An exposed tyrosine, set among isoleucines on the strands of the site, is the landmark of this epitope on single-stranded DNA-binding protein from Neisseriaceae. The binder is a 126-residue nanobody. All structures and effects on binding described here are computed, and none is measured.

Target sequence: MIDGVLSGKLLLPPKTMYTVRGTEYVIAKMTVYGYANSNLQVENLDGDIIAFDRAVCAELKNKKQGDVFSILGTITPILKKKPSTGQELPLTLYITARKLYDGYVTDQARGKGKIFQVLGC

Starting nanobody: DVQLVESGGGLVQAGGSLRVSCAASGRISPFYFRGWFRQAPGKEREFVAAIFTDDGSAYYADSVKGRFTISRDSAKNTVYLQMNSLKPEDTAVYYCAAIMFGFVEDVDEEDNVDYWGQGTQVTVSS

A model of the two together, with the target as the first chain:
């Protein structure tokens, strides 16, 4: 289990879902940005986002395709196989969103052992 | 990792009933949907039923509506499929499924399943 902050770009408009008993949840797909600096470029990954918290759902529904934002949440990397063929599917990050931040988390906001301010600078 | 273990399969006469169980072990949260698929020889794996673990919302394939009931025991982290009025065409390997990120309209696709059980054979004789 990984808890953390991801930044990325929304690929499609968010989709609002309701269960037959009326529980609301919101799903979205994003490109999760890999870390990059002058010496390193980590590849981007596919991310699938789910939100159940009412406030998080409301914020996510306001996002538009192409928006860049950050998510605090629980991150579960999944590598699946199709049962019929045994084909390995690409790695996907599944994110249960607990909080959204506008904008992109920078290297300075993350700090190396220092106190940081995310998205407020 | 999550492990899914099915039990309760077997041989039953047409018109009979059978209950299959799927216990999950390991780190179980956040699997929001649990369900069952089945695969008959020479056929593709098909959706049977799913349950949303928070509110107990249940979803069924048309071929089993009214005959099958999915339920859960959250304390045991176990889902059940009660199969009544069984027909020979219900003969299949029944696979337990766990889905972190599922939706009613798309939950019937096997590509959306994150973890599979090993399967349990259900055979309905005429």
């Amino acid at each position: 289990m990984i808890d953390g902050v991801l930044s990325g770009k929304l690929l499609l408009p968010p989709k609002t879902m309701y269960t037959v008993r009326g529980t609301e949840y919101v799903i979205a797909k994003m490109t999760v940005y890999g870390y990059a600096n002058s010496n390193l470029q980590v590849e981007n990954l596919d991310g699938d986002i789910i939100a159940f918290d009412r406030a998080v759902c409301a914020e996510l529904k306001n996002k538009k395709q192409g928006d860049v934002f950050s998510i605090l949440g629980t991150i579960t990397p999944i590598l699946k196989k199709k049962p019929s063929t045994g084909q390995e599917l690409p790695l996907t990050l599944y994110i249960t969103a607990r909080k959204l931040y506008d904008g992109y988390v920078t290297d300075q906001a993350r700090g190396k052992g220092k106190i940081f301010q995310v998205l407020g600078c | 990792d999550v492990q899914l273990v099915e039990s309760g399969g077997g041989l039953v006469q047409a018109g009979g009933s059978l209950r299959v169980s799927c216990a999950a072990s390991g780190r179980i949260s956040p699997f929001y949907f649990r369900g069952w698929f089945r695969q008959a020889p020479g056929k593709e794996r098909e959706f049977v039923a799913a349950i949303f673990t928070d509110d107990g919302s249940a979803y069924y394939a048309d071929s089993v509506k009214g005959r099958f009931t999915i339920s859960r025991d959250s304390a045991k982290n176990t889902v059940y499929l009660q199969m009544n009025s069984l027909k020979p065409e219900d003969t299949a390997v029944y696979y337990c499924a766990a889905i972190m990120f599922g939706f009613v309209e798309d939950v019937d696709e096997e590509d959306n399943v994150d973890y599979w059980g090993q399967g349990t054979q259900v055979t309905v004789s005429s």

Numbering is sequential along each chain, not by antibody convention. Initially, that tyrosine, target Tyr94, meets Met100, Phe101 and Asp114 of the binder's CDR3, while CDR2 lies near target Thr19. All mutations are in the binder, and each mutant is compared with the parent sequence, meaning the best design so far.

The first mutant changes aspartate 54 to leucine in CDR2 and asparagine 112 to phenylalanine in CDR3. Asp54 has no persistent contact, and Asn112 grazes target Lys80. With these mutations, the binder is predicted to grip the target better, and both are kept. Leu54 rests against target Phe52 and Phe112 remains marginal, while other CDR3 contacts with target Tyr25, Ile27 and Ile78 lapse. The new hydrophobic contact may explain the gain, but the pair cannot be separated here.

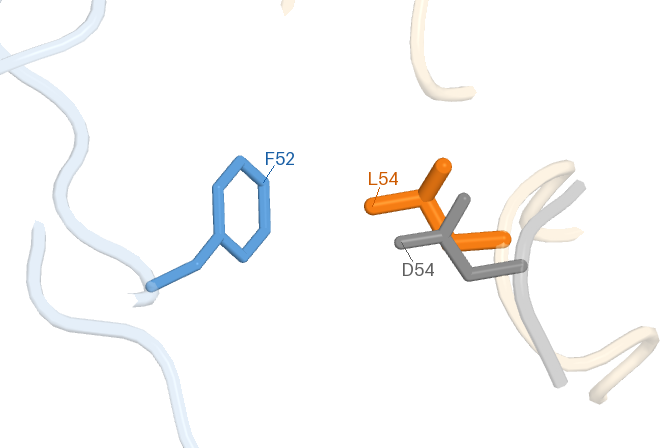
Aspartate 54 to leucine beside target Phe52, with the old side chain gray, the new one orange and target residues blue. The close-ups each come from a single predicted structure, whose polar contacts are dashed; a bond that most other predictions lack is treated as absent in the text.

Binder phenylalanine 52, which lies in CDR2 against target Thr19, Thr23 and Phe52, is changed to asparagine. Against the parent sequence, predicted binding is stronger, and the mutation is retained. The pose shifts: Asn52 hydrogen-bonds to target Tyr25, and binder Leu54 gains packing with that ring and a backbone hydrogen bond to target Val20, though some CDR1 contacts go. The smaller residue probably lets CDR2 settle more favorably.

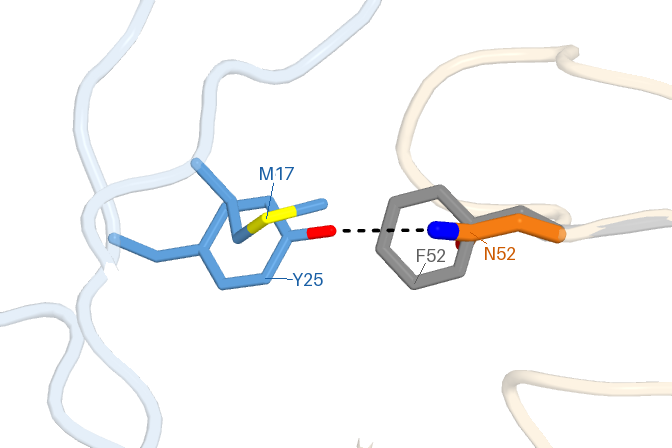
Phenylalanine 52 to asparagine near target Met17 and Tyr25, with the old binder superposed on the new pose.

Aspartate 114 to alanine alters a CDR3 residue that touches target Ile78 and Tyr94, hydrogen-bonds to the latter and forms a salt bridge with target Lys80. Computationally, this mutant binds very unfavorably compared with the parent sequence. No reliable pose emerges, suggesting that the carboxylate helps anchor the loop.

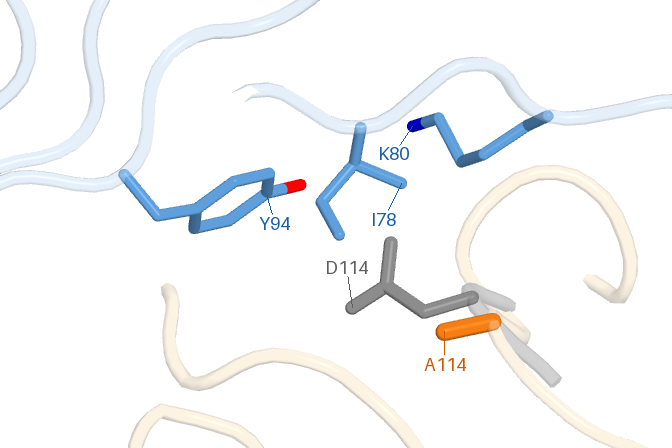
Aspartate 114 to alanine, with target Ile78, Lys80 and Tyr94.

Methionine 100 to proline replaces a CDR3 side chain lying across target Thr76 and Tyr94. With proline, the binder is predicted to grip far worse, and it cannot be placed with confidence. Proline lacks methionine's reach and restricts the backbone; either could be responsible.

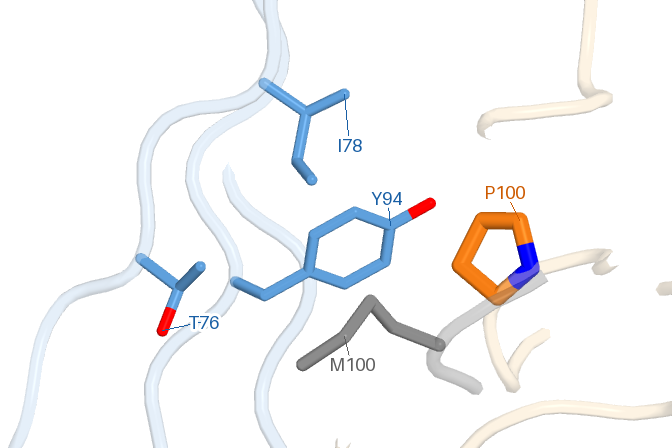
Methionine 100 to proline, superposed on the earlier pose, with target Thr76, Ile78 and Tyr94.

Valine 104 to proline affects a CDR3 position without a stable target contact. Relative to the parent sequence, modelled binding is stronger, and the mutation is carried forward. Pro104 nestles against target Lys15 and Met17, so its ring may both add contact surface and stiffen the loop in a useful shape.

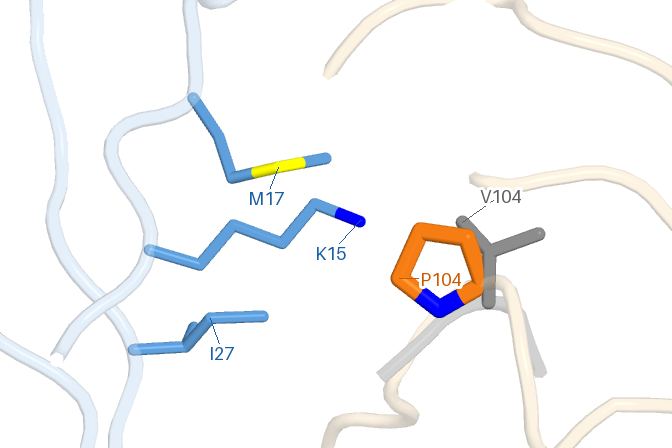
Valine 104 to proline, with target Lys15, Met17 and Ile27.

Aspartate 106 to glutamine is paired with phenylalanine 112 to tyrosine, both in CDR3. Asp106 forms a salt bridge with target Lys29, and the Phe112 backbone hydrogen-bonds to target Lys80. In the calculation, the mutant binds comparably to the parent sequence, which stays in place. Gln106 touches and hydrogen-bonds to Lys29, perhaps compensating for the lost charge pair, and Tyr112 keeps the backbone bond.

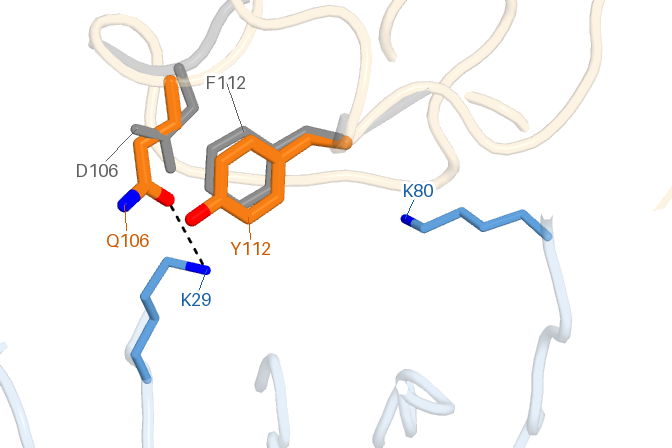
Aspartate 106 to glutamine and phenylalanine 112 to tyrosine, with target Lys29 and Lys80.

The next mutant combines proline 30 to isoleucine in CDR1 with the reversion of phenylalanine 112 to asparagine. Pro30 has no regular partner, and Phe112 holds target Lys80 through its backbone. With both mutations, the binder is expected to grip better, and it becomes the parent sequence. Ile30 finds no steady contact and Asn112 makes the same backbone bond, so the contacts do not explain the gain.

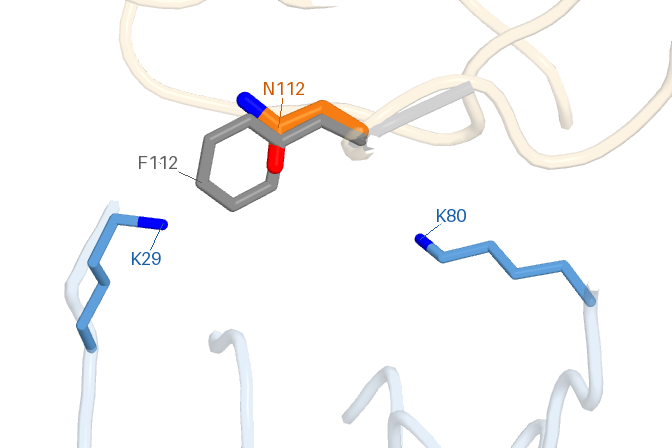
Phenylalanine 112 to asparagine, with target Lys29 and Lys80.

Glutamate 105 to phenylalanine replaces the CDR3 residue salt-bridged to target Lys15. Versus the parent sequence, predicted binding is far weaker. Phe105 only brushes target Leu12, apparently a poor exchange for the charge pair.

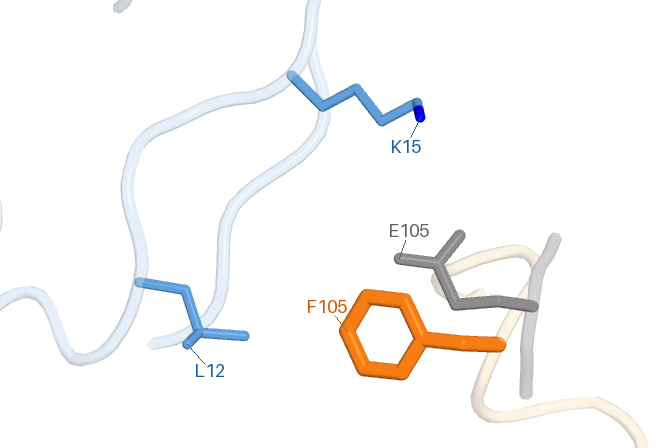
Glutamate 105 to phenylalanine, with target Leu12 and Lys15.

Tyrosine 32 to isoleucine in CDR1 accompanies aspartate 114 to alanine. Tyr32 covers target Ile50 and Phe52, and Asp114 engages target Ile78, Lys80 and Tyr94. Computed binding compares very unfavorably with that of the parent sequence. Ile32 keeps only Ile50, Ala114 scarcely reaches the target, and binder Phe101 leaves target Ile50 and Tyr94. Since the alanine is damaging alone, the isoleucine's share is unknown.

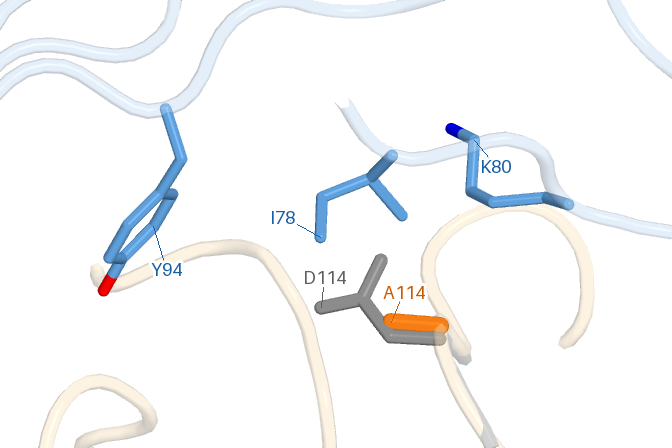
Aspartate 114 to alanine in the double mutant, with target Ile78, Lys80 and Tyr94.

Aspartate 106, now only lightly touching target Lys29, is changed to proline. With this mutation, the modelled grip is far worse. Pro106 makes no lasting contact. Because glutamine appears acceptable here, a distorted backbone is a likelier cause than the missing charge.

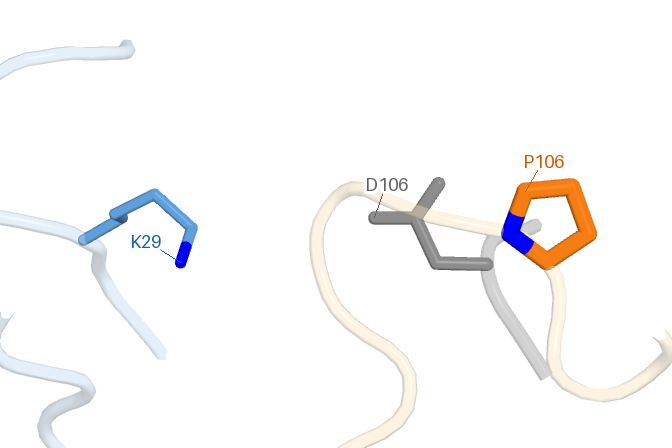
Aspartate 106 to proline, with target Lys29.

Glycine 56 to asparagine adds a side chain where CDR2 skims target Val20. Set against the parent sequence, predicted binding is equivalent, and the mutation is not adopted. Asn56 likewise only skims Val20, consistent with a peripheral position.

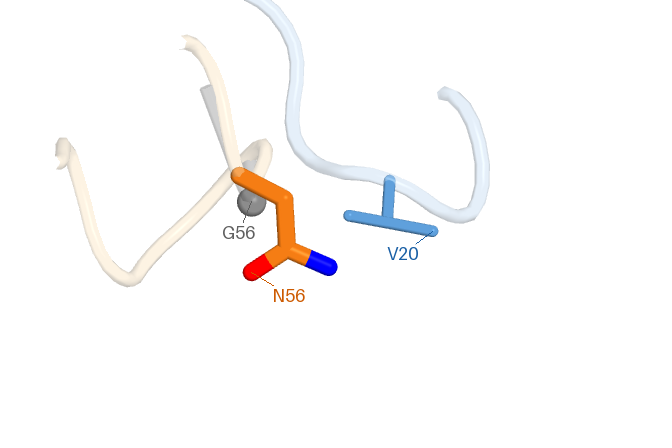
Glycine 56 to asparagine, with target Val20.

Leucine 54 to glycine is combined with aspartate 114 to methionine. Leu54 sits against target Tyr25 and Phe52 and bonds to the target Val20 backbone, while Asp114 holds target Ile78, Lys80 and Tyr94. Computationally, this mutant binds much less favorably than the parent sequence and has no dependable pose. Losing the leucine's packing and the aspartate's polar bonds could each contribute.

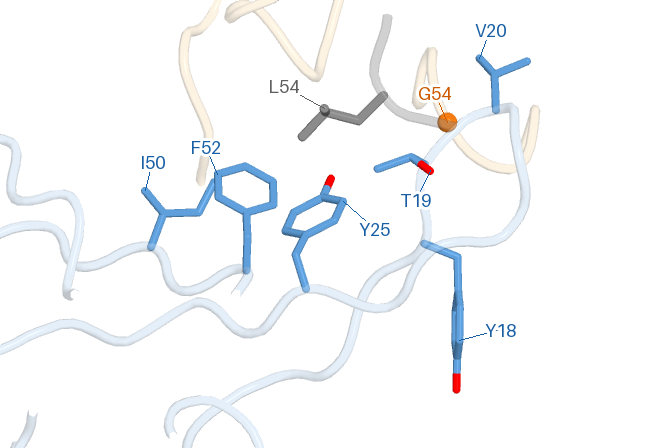
Leucine 54 to glycine, with target residues including Val20, Tyr25 and Phe52.

Another mutant changes leucine 54 to phenylalanine and phenylalanine 103 to leucine. Leu54 adjoins target Val20, Tyr25 and Phe52, and Phe103 in CDR3 lies among target Leu12, Lys15, Ile27, Ala28 and Lys29. With this exchange, the binder is predicted to grip far worse, and its placement is uncertain. Both positions remain hydrophobic, so shape probably matters at one or both.

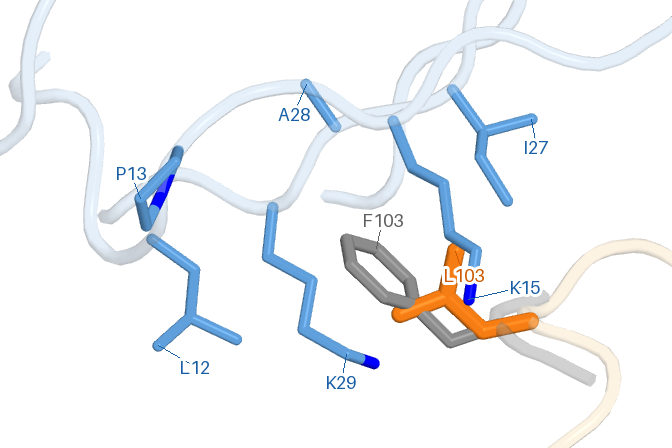
Phenylalanine 103 to leucine, superposed on the earlier pose, near target Leu12, Lys15, Ile27 and Lys29.

Leucine 54 to aspartate, made alone, restores the starting residue at the position facing target Tyr25 and Phe52. Compared with the parent sequence, computed binding is far weaker. The binder adopts a different pose, with Asp54 salt-bridged to target Lys15. A carboxylate presumably suits the aromatic patch poorly, and a new salt bridge does not by itself signal improvement.

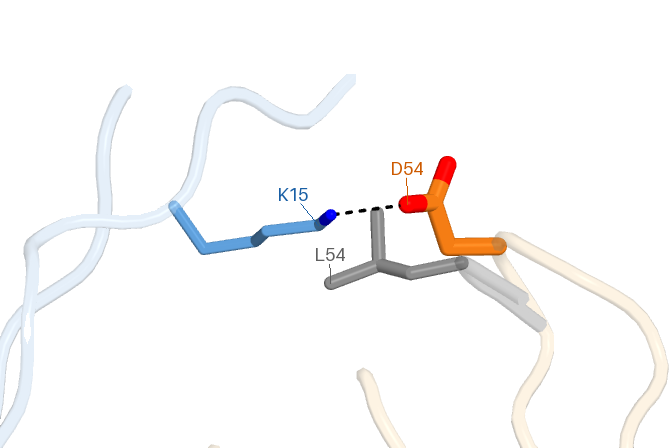
Leucine 54 to aspartate near target Lys15, with the old binder superposed on the new pose.

Methionine 100 to aspartate and phenylalanine 103 to aspartate replace the side chains resting on target Thr76 and Tyr94 and on the patch around target Ile27, respectively. In the model, the mutant binds very unfavorably relative to the parent sequence. No credible pose is found, plausibly because burying charges on these surfaces is costly, although neither mutation is isolated.

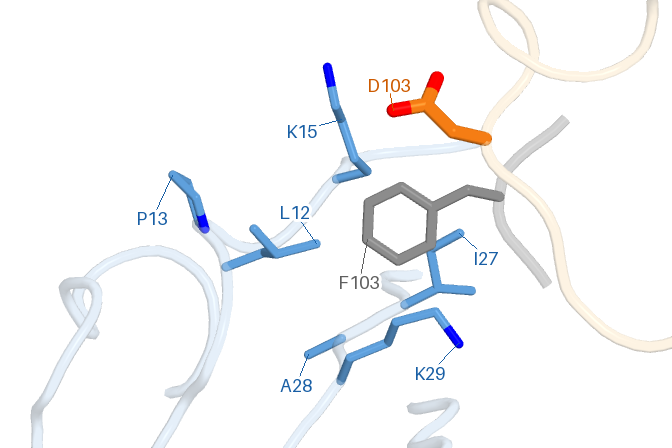
Phenylalanine 103 to aspartate, near target Leu12, Lys15, Ile27 and Lys29.

Asparagine 112 to aspartate and valine 113 to phenylalanine alter CDR3 neighbors, the former backbone-bonded to target Lys80 and the latter just reaching it. With the pair, the expected grip is far worse. These local contacts persist, but binder Met100 loses target Thr76, and binder Phe103 loses target Leu12 and Lys15. The added charge or bulk may disturb the rest of the loop.

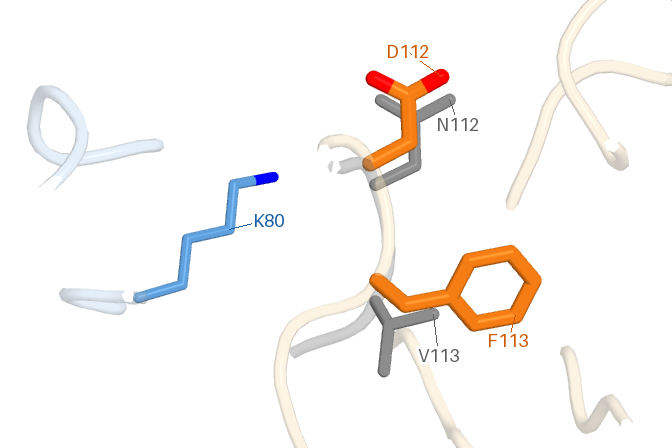
Asparagine 112 to aspartate and valine 113 to phenylalanine, with target Lys80.

Aspartate 106 to tryptophan enlarges the residue grazing target Lys29. Versus the parent sequence, modelled binding is equivalent, and the mutation is not kept. Trp106 lies against target Leu12 and Lys29, but extra packing here seems to bring no net benefit.

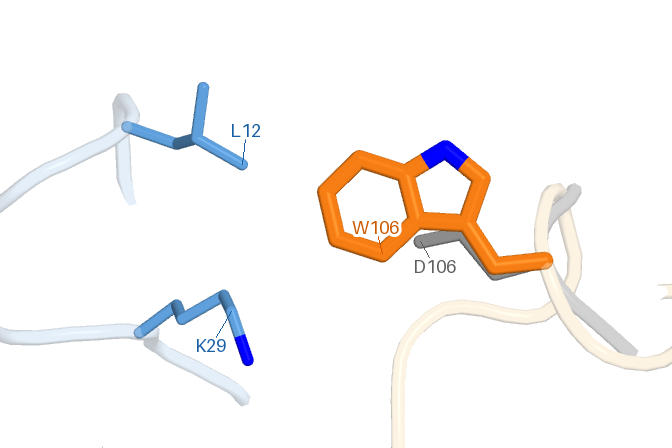
Aspartate 106 to tryptophan, with target Leu12 and Lys29.

Leucine 54 to asparagine substitutes a similarly sized polar residue for the one contacting target Val20, Tyr25 and Phe52. Computationally, it binds far less favorably than the parent sequence. Asn54 keeps the backbone bond, touches target Thr19 and Tyr25 and hydrogen-bonds to the latter, but it loses target Phe52. Binder Asn52 also loses its bond to Tyr25. Together with the aspartate result, this suggests that the position needs a nonpolar side chain.

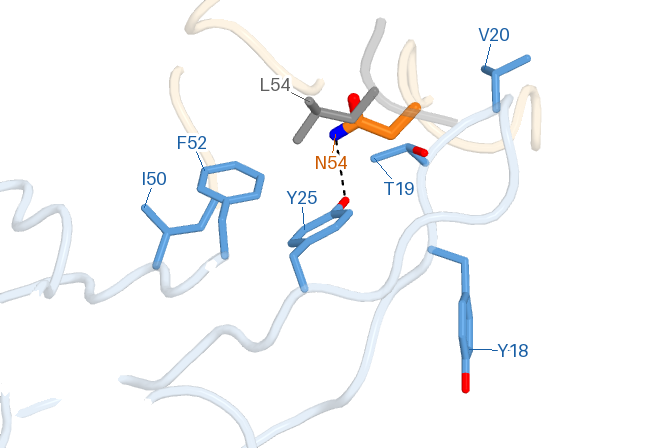
Leucine 54 to asparagine, near target Thr19, Val20, Tyr25 and Phe52.

The best design overall is the seventh mutant, carrying proline 30 to isoleucine, phenylalanine 52 to asparagine, aspartate 54 to leucine and valine 104 to proline. It is predicted to bind far better than the starting nanobody, through a confidently modelled interface.

Final sequence: DVQLVESGGGLVQAGGSLRVSCAASGRISIFYFRGWFRQAPGKEREFVAAINTLDGSAYYADSVKGRFTISRDSAKNTVYLQMNSLKPEDTAVYYCAAIMFGFPEDVDEEDNVDYWGQGTQVTVSS

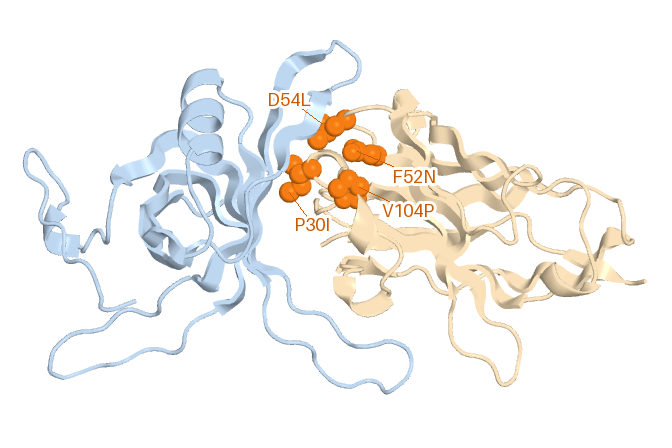
The whole final complex, with the target pale blue, the binder pale orange and side chains differing from the start as orange spheres.

The predictions favor a binder that covers the target's strands with fitted hydrophobic side chains and meets nearby lysines with acids. In CDR3, this means Met100 and Phe101 around target Tyr94, Phe103 over target Ile27, and Pro104 against target Lys15 and Met17. Binder Asp114 should pair with target Lys80 and Tyr94, and binder Glu105 with target Lys15. In CDR2, the preference is for Leu54 against target Tyr25 and Phe52, beside a small, hydrogen-bonding Asn52.

Binder positions 56 and 106 tolerate some change without predicted gain. The calculations disfavor polar residues at binder position 54, loss of the acids at 105 and 114, and proline at 100 or 106. Replacing binder Phe103, or adding charge and bulk at 112 and 113, also looks unfavorable, although that evidence comes only from double mutants.